User: How does this 65-residue minibinder sit on its target, a carbohydrate-binding module family 13 protein from Macrolepiota fuliginosa MF-IS2?

Starting design: QPKKFASPEDRADYNLKLQNKAIALAKDPDRDEKEYQETLKEVEEMYRQNGKEGQIPNFKEYLKQ

Target: MKSSYLSLLAFVASALAQTQVLHPNRDSKMCLDARDRRFVNGTAVQLWPCNDTPAQELNFDFGPTAIRFGKTGFCLDATANPVDGTPMRVWECGSLPEQQWLSTVTAIGGVIQLVGTTSTKVASDLLCLDLNRSDHASGTLVQVGTCVKGMTNQIWSN

The two are predicted to dock like this:
Amino acid sequence: MKSSYLSLLAFVASALAQTQVLHPNRDSKMCLDARDRRFVNGTAVQLWPCNDTPAQELNFDFGPTAIRFGKTGFCLDATANPVDGTPMRVWECGSLPEQQWLSTVTAIGGVIQLVGTTSTKVASDLLCLDLNRSDHASGTLVQVGTCVKGMTNQIWSN
Amino acid sequence: QPKKFASPEDRADYNLKLQNKAIALAKDPDRDEKEYQETLKEVEEMYRQNGKEGQIPNFKEYLKQ
């Protein structure tokens, strides 16, 4: 009966401990952050030094996913009609198209594409989670931008 | 045969494009069902190669939310 015991522990460890952060381009000192820990509709999303607060604690899956701020009931949200350069916001989770992402994030890096509001058949319409600068300055707003293969400003790691 | 990639960025691009194809087919009421099922098999293998076996999505169910 030893294998049943170990299987239960493995499921618990792998399934339930999935509070994650998002680091820009493997920079483990910086995190995607809900500004001022304000969980209200319209709060800005920024880079900030990682600080182990609810502003930076995310739940999301590899593949199709919402990106939830822990148990707050708020999600990463692109607005209803996003374009290249549109800033991200915190918004109540609601199964909205602007909250539907495709994540390829791993520890070594991946991209996060917006899928709910754009056609996945037209490459020039694809929007990815993006930074408009590469120095990872505190307070830099997180936005979407046209997806570009290999653009380090669109690489995120956990 | 597992896909091999020159860089993590190439792997991320492949993973993204394959899933974009699967999503587009899932949304298409006139899709070629054989093509869709073949694409899903590729997605399953890609998930396995990224250590995500058991997390393979139901693309139709996700899009209906």
């Amino acid at each position: 009966m030893k294998s049943s015991y170990l299987s239960l522990l493995a499921f618990v460890a792998s399934a339930l401990a999935q509070t994650q952060v998002l680091h820009p381009n493997r920079d483990s000192k910086m995190c995607l952050d809900a500004r001022d820990r304000r969980f209200v509709n319209g709060t800005a999303v920024q880079l900030w030094p990682c600080n182990d607060t609810p502003a930076q604690e995310l739940n999301f899956d590899f593949g199709p996913t919402a990106i939830r701020f822990g148990k707050t009931g708020f999600c990463l949200d692109a607005t209803a009609n996003p374009v290249d350069g549109t800033p991200m916001r915190v918004w109540e989770c609601g199964s909205l198209p602007e909250q539907q992402w495709l994540s390829t994030v791993t520890a070594i890096g991946g991209v996060i594409q917006l899928v709910g509001t754009t056609s996945t058949k037209v490459a020039s319409d694809l929007l990815c989670l993006d930074l408009n600068r590469s120095d990872h300055a505190s307070g830099t707003l997180v936005q979407v931008g046209t997806c570009v293969k290999g653009m380090t400003n669109q690489i995120w790691s956990n | 045969q597992p896909k091999k990639f020159a860089s993590p960025e190439d792997r991320a691009d492949y993973n993204l494009k394959l899933q974009n194809k699967a999503i587009a087919l899932a949304k298409d009421p006139d899709r070629d069902e054989k093509e869709y099922q073949e694409t899903l098999k590729e997605v399953e293998e890609m998930y396995r190669q990224n250590g995500k076996e058991g997390q393979i999505p139901n693309f139709k169910e996700y899009l209906k939310q």

Reply: Every structure and binding effect described here is computed, not measured. On binder helix 1, E9 and D10 form salt bridges with target R26 and K149, L16 nestles among target L102, T104, V111 and Q113, and N20 hydrogen-bonds to target Q113. From helices 2 and 3, binder M46, Y47, N50 and K52 gather around target F62, while binder P57, F59 and Y62 lie against target P64.

User: In the first trial, does P29->G tighten or loosen the modelled complex?

Reply: It tightens the modelled complex. Neither residue at this binder loop position keeps contact with the target, and binder A24 and Y62 lose their contacts with target K121 and T65. Glycine may let the loop relax, but the contacts do not explain the gain. G29 enters the parent sequence, the best design so far, on which each new trial builds.

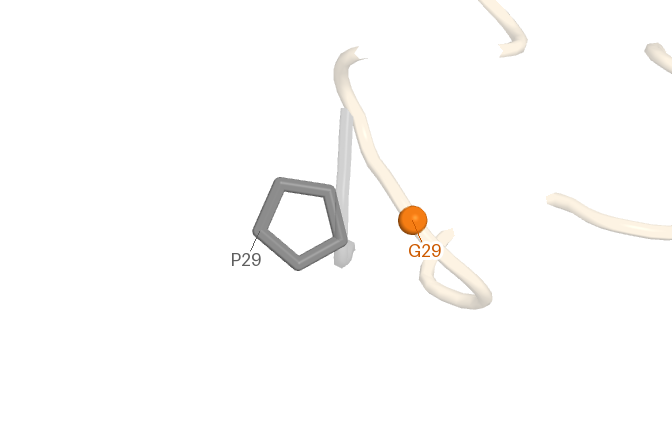
P29->G, with the old binder overlaid on the new pose and no target residue near enough to draw; close-ups show old side chains gray, new ones orange and target residues blue. Each close-up shows one of several predicted models, with close polar atoms joined by dashes; the description keeps to bonds found in a majority of the models.

User: Can E61->R be regarded as beneficial for engaging the target?

Reply: No, it is predicted to be highly detrimental. Binder E61, on helix 3, has no lasting target contact, and the variant cannot be placed reliably, so the cause is unclear. E61 stays.

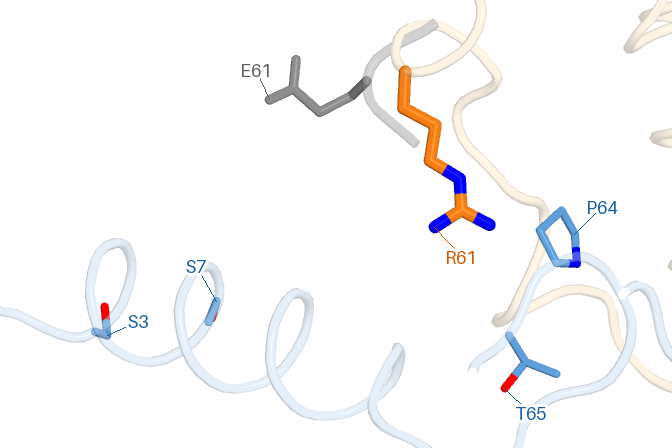
E61->R, with target S3, S7, P64 and T65.

User: If K27->R, R48->K and Q55->N are made together, does binding suffer?

Reply: No, predicted binding improves. On binder helix 1, K27 has no steady partner, whereas R27 hydrogen-bonds to the backbone of target V115 and T118. Binder positions 48 and 55 stay off the interface. Elsewhere, target K121 gains packing from binder A24 and a salt bridge with binder D28. Arginine's multiple donors suit backbone carbonyls, but no mutation is isolated here. All three carry forward.

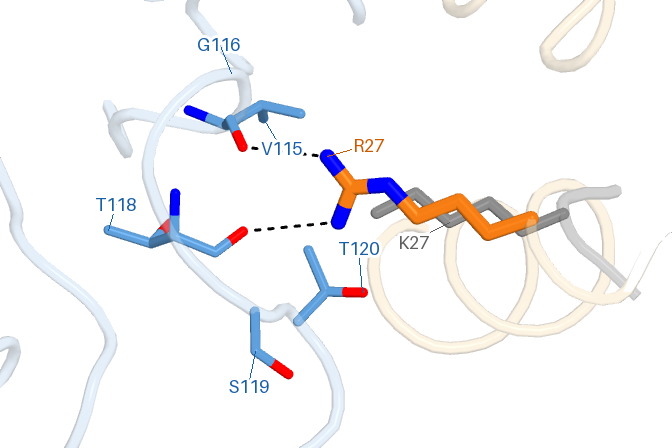
K27->R, with target V115, T118 and T120.

User: Does K52->Q tighten or loosen the complex?

Reply: It loosens the computed complex. Both side chains on binder helix 3 rest against target F62, so the contacts offer no clear reason, though lysine's positive charge may suit the aromatic ring better. K52 stays.

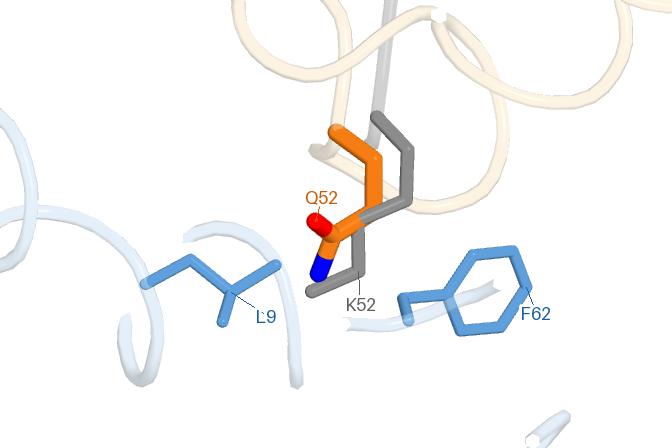
K52->Q, with target L9 and F62.

User: Is N15->S beneficial for engagement?

Reply: No, it is predicted to be inconsequential. Serine on binder helix 1 touches target T104 as asparagine does, although binder I23 slips off target L102. Either small polar residue seems acceptable, and the parent sequence keeps N15.

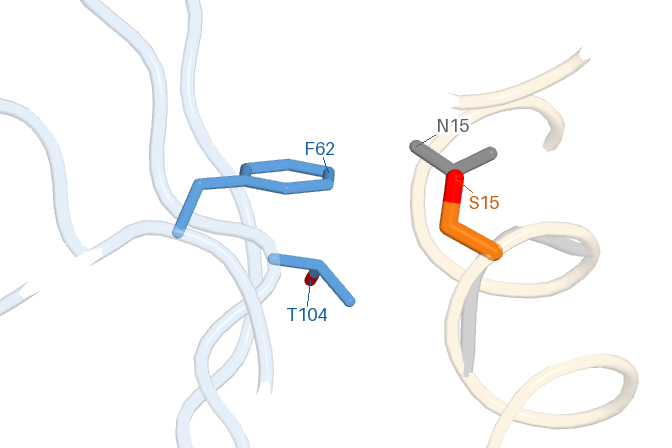
N15->S, with target F62 and T104.

User: Would binding suffer with N20->Y?

Reply: Yes, predicted binding suffers greatly. Binder N20 hydrogen-bonds to target Q113 and contacts T120. Tyrosine spreads over target L102, Q113, V115, T120 and L126 and bonds to the T120 backbone, but gives up the Q113 hydrogen bond. Binder A24 and D28 also lose target K121. The extra packing apparently cannot replace a compact polar fit, and N20 stays.

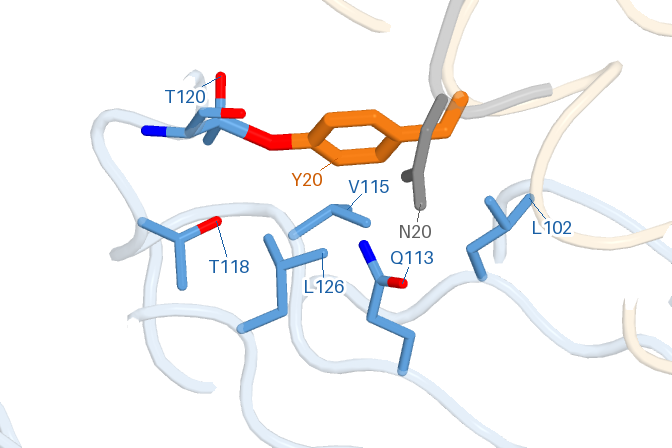
N20->Y, with target L102, Q113, V115, T120 and L126.

User: Do E9->K, R27->E and D28->N together tighten or loosen the complex?

Reply: They loosen it drastically in the model, leaving no dependable pose. In the parent sequence, E9 pairs with target R26, R27 bonds to the target backbone, and D28 pairs with target K121. Reversing two charges and removing another could disrupt all of these, so blame cannot be divided. None is kept.

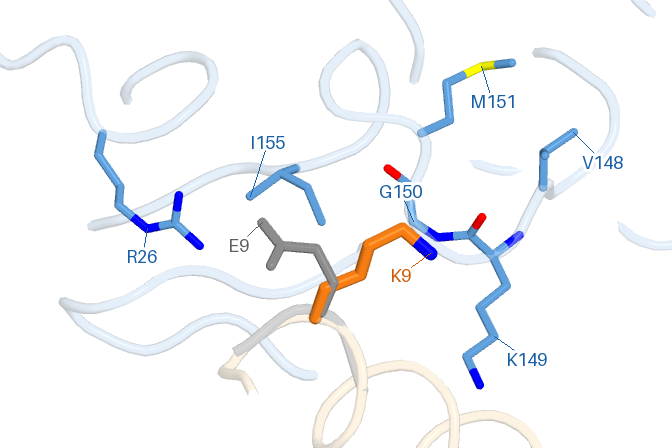
E9->K overlaid on the earlier pose, with target R26, K149 and G150.

User: Can N20->F be considered beneficial?

Reply: No, it is computed to be strongly detrimental. Phenylalanine lies against target Q113, T120 and L126 but cannot hydrogen-bond through its side chain, and binder A24 loses target K121. Both aromatic replacements sacrifice the Q113 bond and add bulk, and either effect may matter. N20 remains.

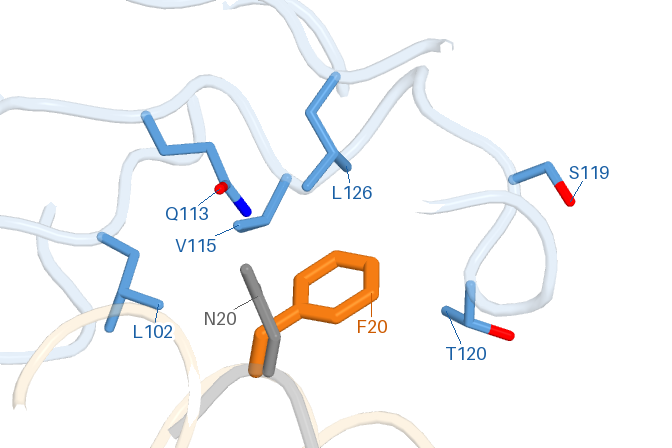
N20->F, with target Q113, T120 and L126.

User: If P8->E is made, does binding suffer?

Reply: Yes, binding is expected to suffer. Both residues touch target I108, but neighbouring binder E9 trades its salt bridge with target R26 for new contacts with target K149 and the G150 backbone. Proline may steady the start of helix 1 and so help aim E9. P8 stays.

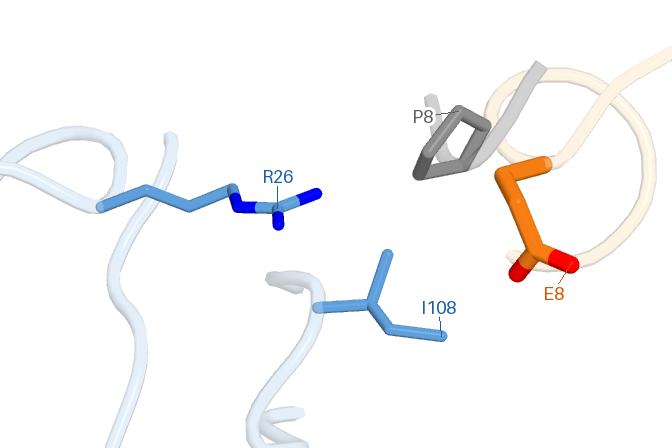
P8->E, with target R26 and I108.

User: Does I23->T make the complex tighter or looser?

Reply: Much looser, in the model. Binder I23, on helix 1, covers target L102 and V115. Threonine touches target V115 and T120 instead, and binder L16 also loses L102. The smaller, more polar side chain probably covers this hydrophobic patch poorly. I23 is retained.

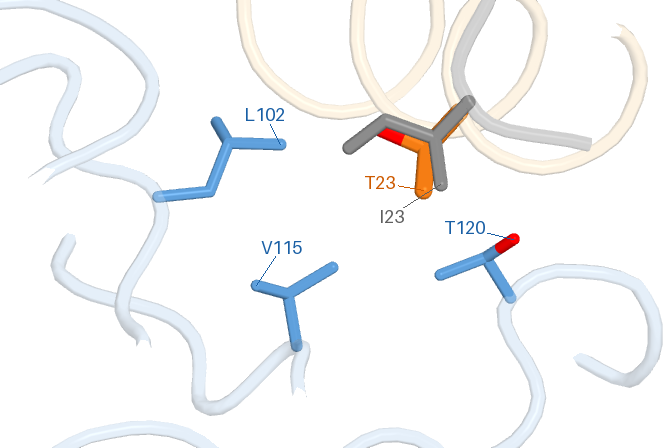
I23->T, with target L102, V115 and T120.

User: Does E9->R benefit engagement of the target?

Reply: No, it is predicted to be very harmful. Arginine still touches target G150 and bonds to its backbone, but the salt bridge to target R26 disappears, as does that between binder D10 and target K149. This basic patch likely disfavors another positive charge. E9 stays.

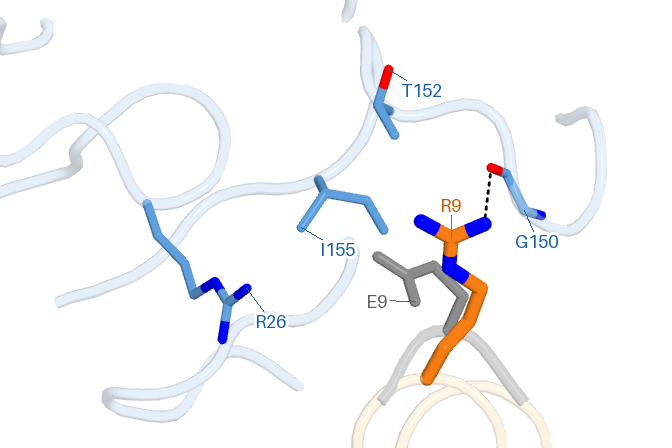
E9->R, with target R26, G150 and I155.

User: Would D10->Y cause binding to suffer?

Reply: Yes, modelled binding weakens. Binder D10 pairs with target K149, whereas tyrosine finds no stable partner. The uncompensated loss of that salt bridge is the likely cost, and D10 stays.

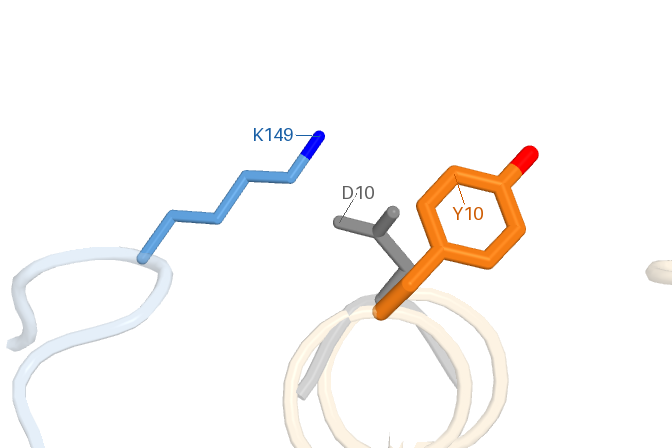
D10->Y, with target K149.

User: Does Y47->Q tighten or loosen the complex?

Reply: It loosens the predicted complex severely, and no trustworthy pose emerges. Binder Y47, on helix 2, presses against target F62, and glutamine presumably cannot replace that broad aromatic surface. The parent sequence keeps Y47.

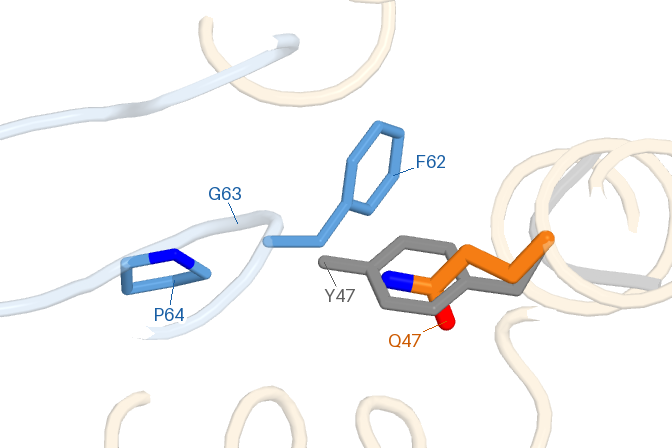
Y47->Q overlaid on the earlier pose, with target F62, G63 and P64.

User: Can A12->H be regarded as beneficial?

Reply: No, it is detrimental in the prediction. Binder A12, on helix 1, only grazes target T104, G110 and V111. Histidine contacts target G109 and G110 and bonds to the G109 backbone, but binder P8 loses target I108 and binder E9 loses its bridge to target R26. The ring may nudge this end of the helix out of position. A12 stays.

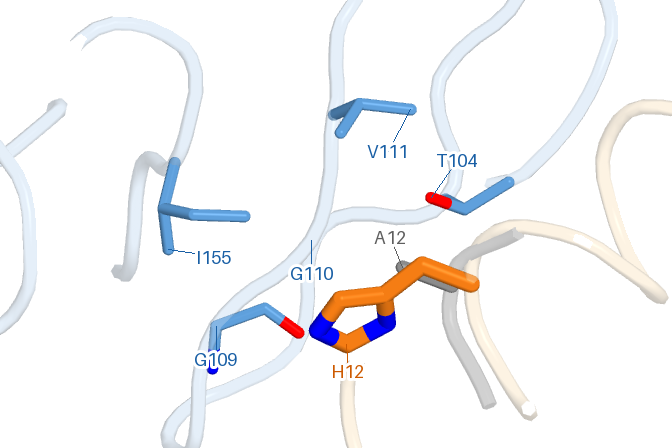
A12->H, with target T104, G109, G110 and V111.

User: If Q19->D, R27->K and P57->E are combined, does binding suffer?

Reply: Yes, predicted binding suffers badly, with no reliable placement of the binder. In the parent sequence, Q19 lies against target L102, R27 bonds to the backbone of target V115 and T118, and P57 touches target P64. A short, charged aspartate beside leucine could be costly, but this trial cannot separate the mutations. The combination is dropped.

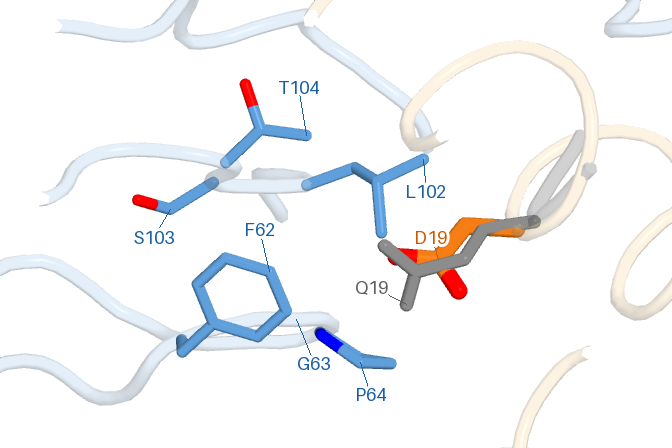
Q19->D overlaid on the earlier pose, with target F62, L102 and T104.

User: Is the complex tighter or looser with D13->K?

Reply: It is computed to be far looser. Either residue on binder helix 1 touches target K149, but with lysine, binder D10 loses its bridge to K149, and binder E9 and N20 lose packing against target G150 and T120. Repulsion between the lysines is a plausible cause. D13 stays.

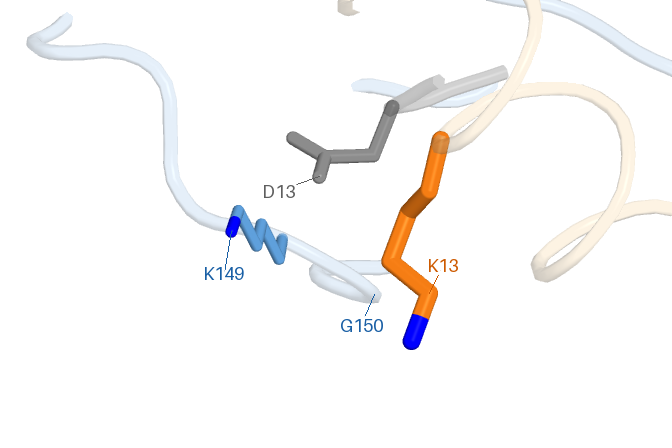
D13->K, with target K149 and G150.

User: Is P57->E alone beneficial for engagement?

Reply: Yes, it is predicted to be highly beneficial. Proline on binder helix 3 touches target P64, while glutamate has no persistent target contact. Neighbouring binder N58, however, gains a hydrogen bond to the P64 backbone. Binder I23 loses its packing and R27 its hydrogen bond with target V115, and binder A24 loses target K121. Removing proline may let helix 3 settle more favorably. E57 joins the parent sequence, and the earlier triple's setback now points to Q19->D, R27->K or an effect of combining mutations.

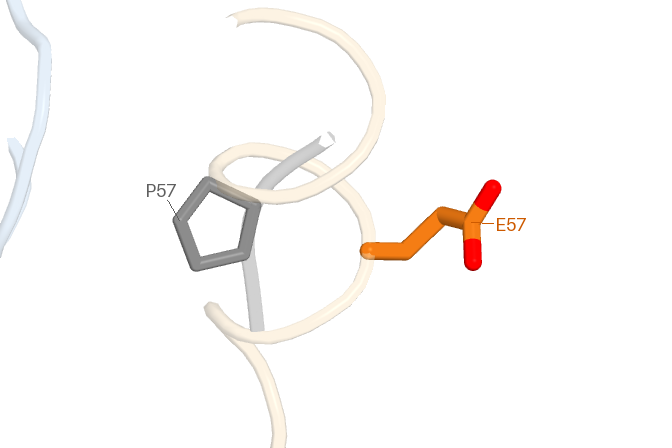
P57->E, with the old binder overlaid on the new pose and no target residue near enough to draw.

User: Would binding suffer with D10->S, L16->R and Y47->F together?

Reply: Yes, it is expected to suffer heavily, and the pose becomes uncertain. Serine removes the charge that pairs with target K149, and phenylalanine removes the hydroxyl from the ring beside target F62. Arginine brings bulk and charge where binder L16 fits among target L102, T104, V111 and Q113, making it a plausible but unproven culprit. None carries forward.

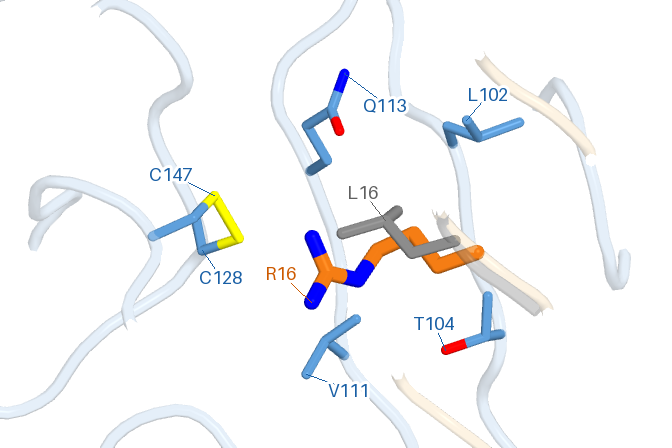
L16->R overlaid on the earlier pose, with target L102, T104, V111 and Q113.

User: Does D30->S tighten or loosen the complex?

Reply: Neither; modelled binding is about the same. Aspartate and serine both lack a steady target partner at this binder loop position, and D30 stays.

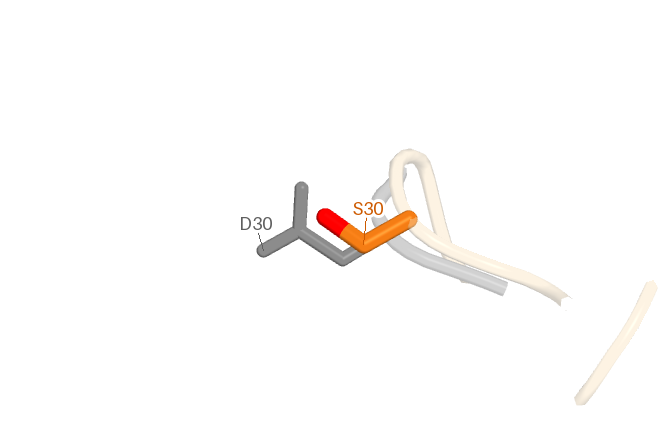
D30->S, with no target residue near enough to draw.

User: Which design is best overall?

Reply: The one carrying P29->G, K27->R, R48->K, Q55->N and P57->E. It is predicted to bind far better than the starting design, and its interface is modelled with confidence.

Final design: QPKKFASPEDRADYNLKLQNKAIALARDGDRDEKEYQETLKEVEEMYKQNGKEGNIENFKEYLKQ

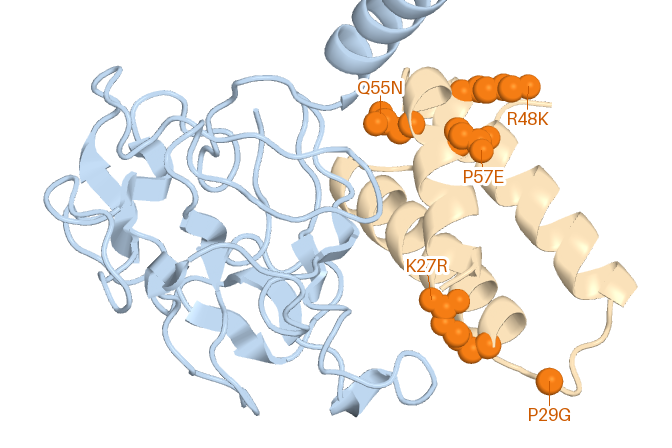
The whole final complex, with the target pale blue, the binder pale orange and side chains that differ from the start as orange spheres.

User: What does this target want from a binder?

Reply: The predictions favor acidic residues at binder positions 9, 10 and 13, facing the basic patch of target R26 and K149, with proline at 8 and a small residue at 12. Further along helix 1, they favor hydrophobic L16 and I23 against target L102, although L16 is never changed alone, and compact, polar N20 bonding to target Q113. Binder position 15 accepts asparagine or serine, while support for R27 comes only from combined mutations.

On the other helices, they favor aromatic Y47 and lysine at 52 against target F62, with binder N58, F59 and Y62 meeting target P64. Glycine at binder position 29 and glutamate at 57 are preferred to proline, apparently through indirect effects.

They disfavor positive charge at binder positions 9 and 13, arginine at 61, bulky rings at 12 and 20, and smaller polar replacements at 23 and 47. In these models, adding contacts at the expense of the R26 salt bridge or the Q113 hydrogen bond on the target is a poor trade.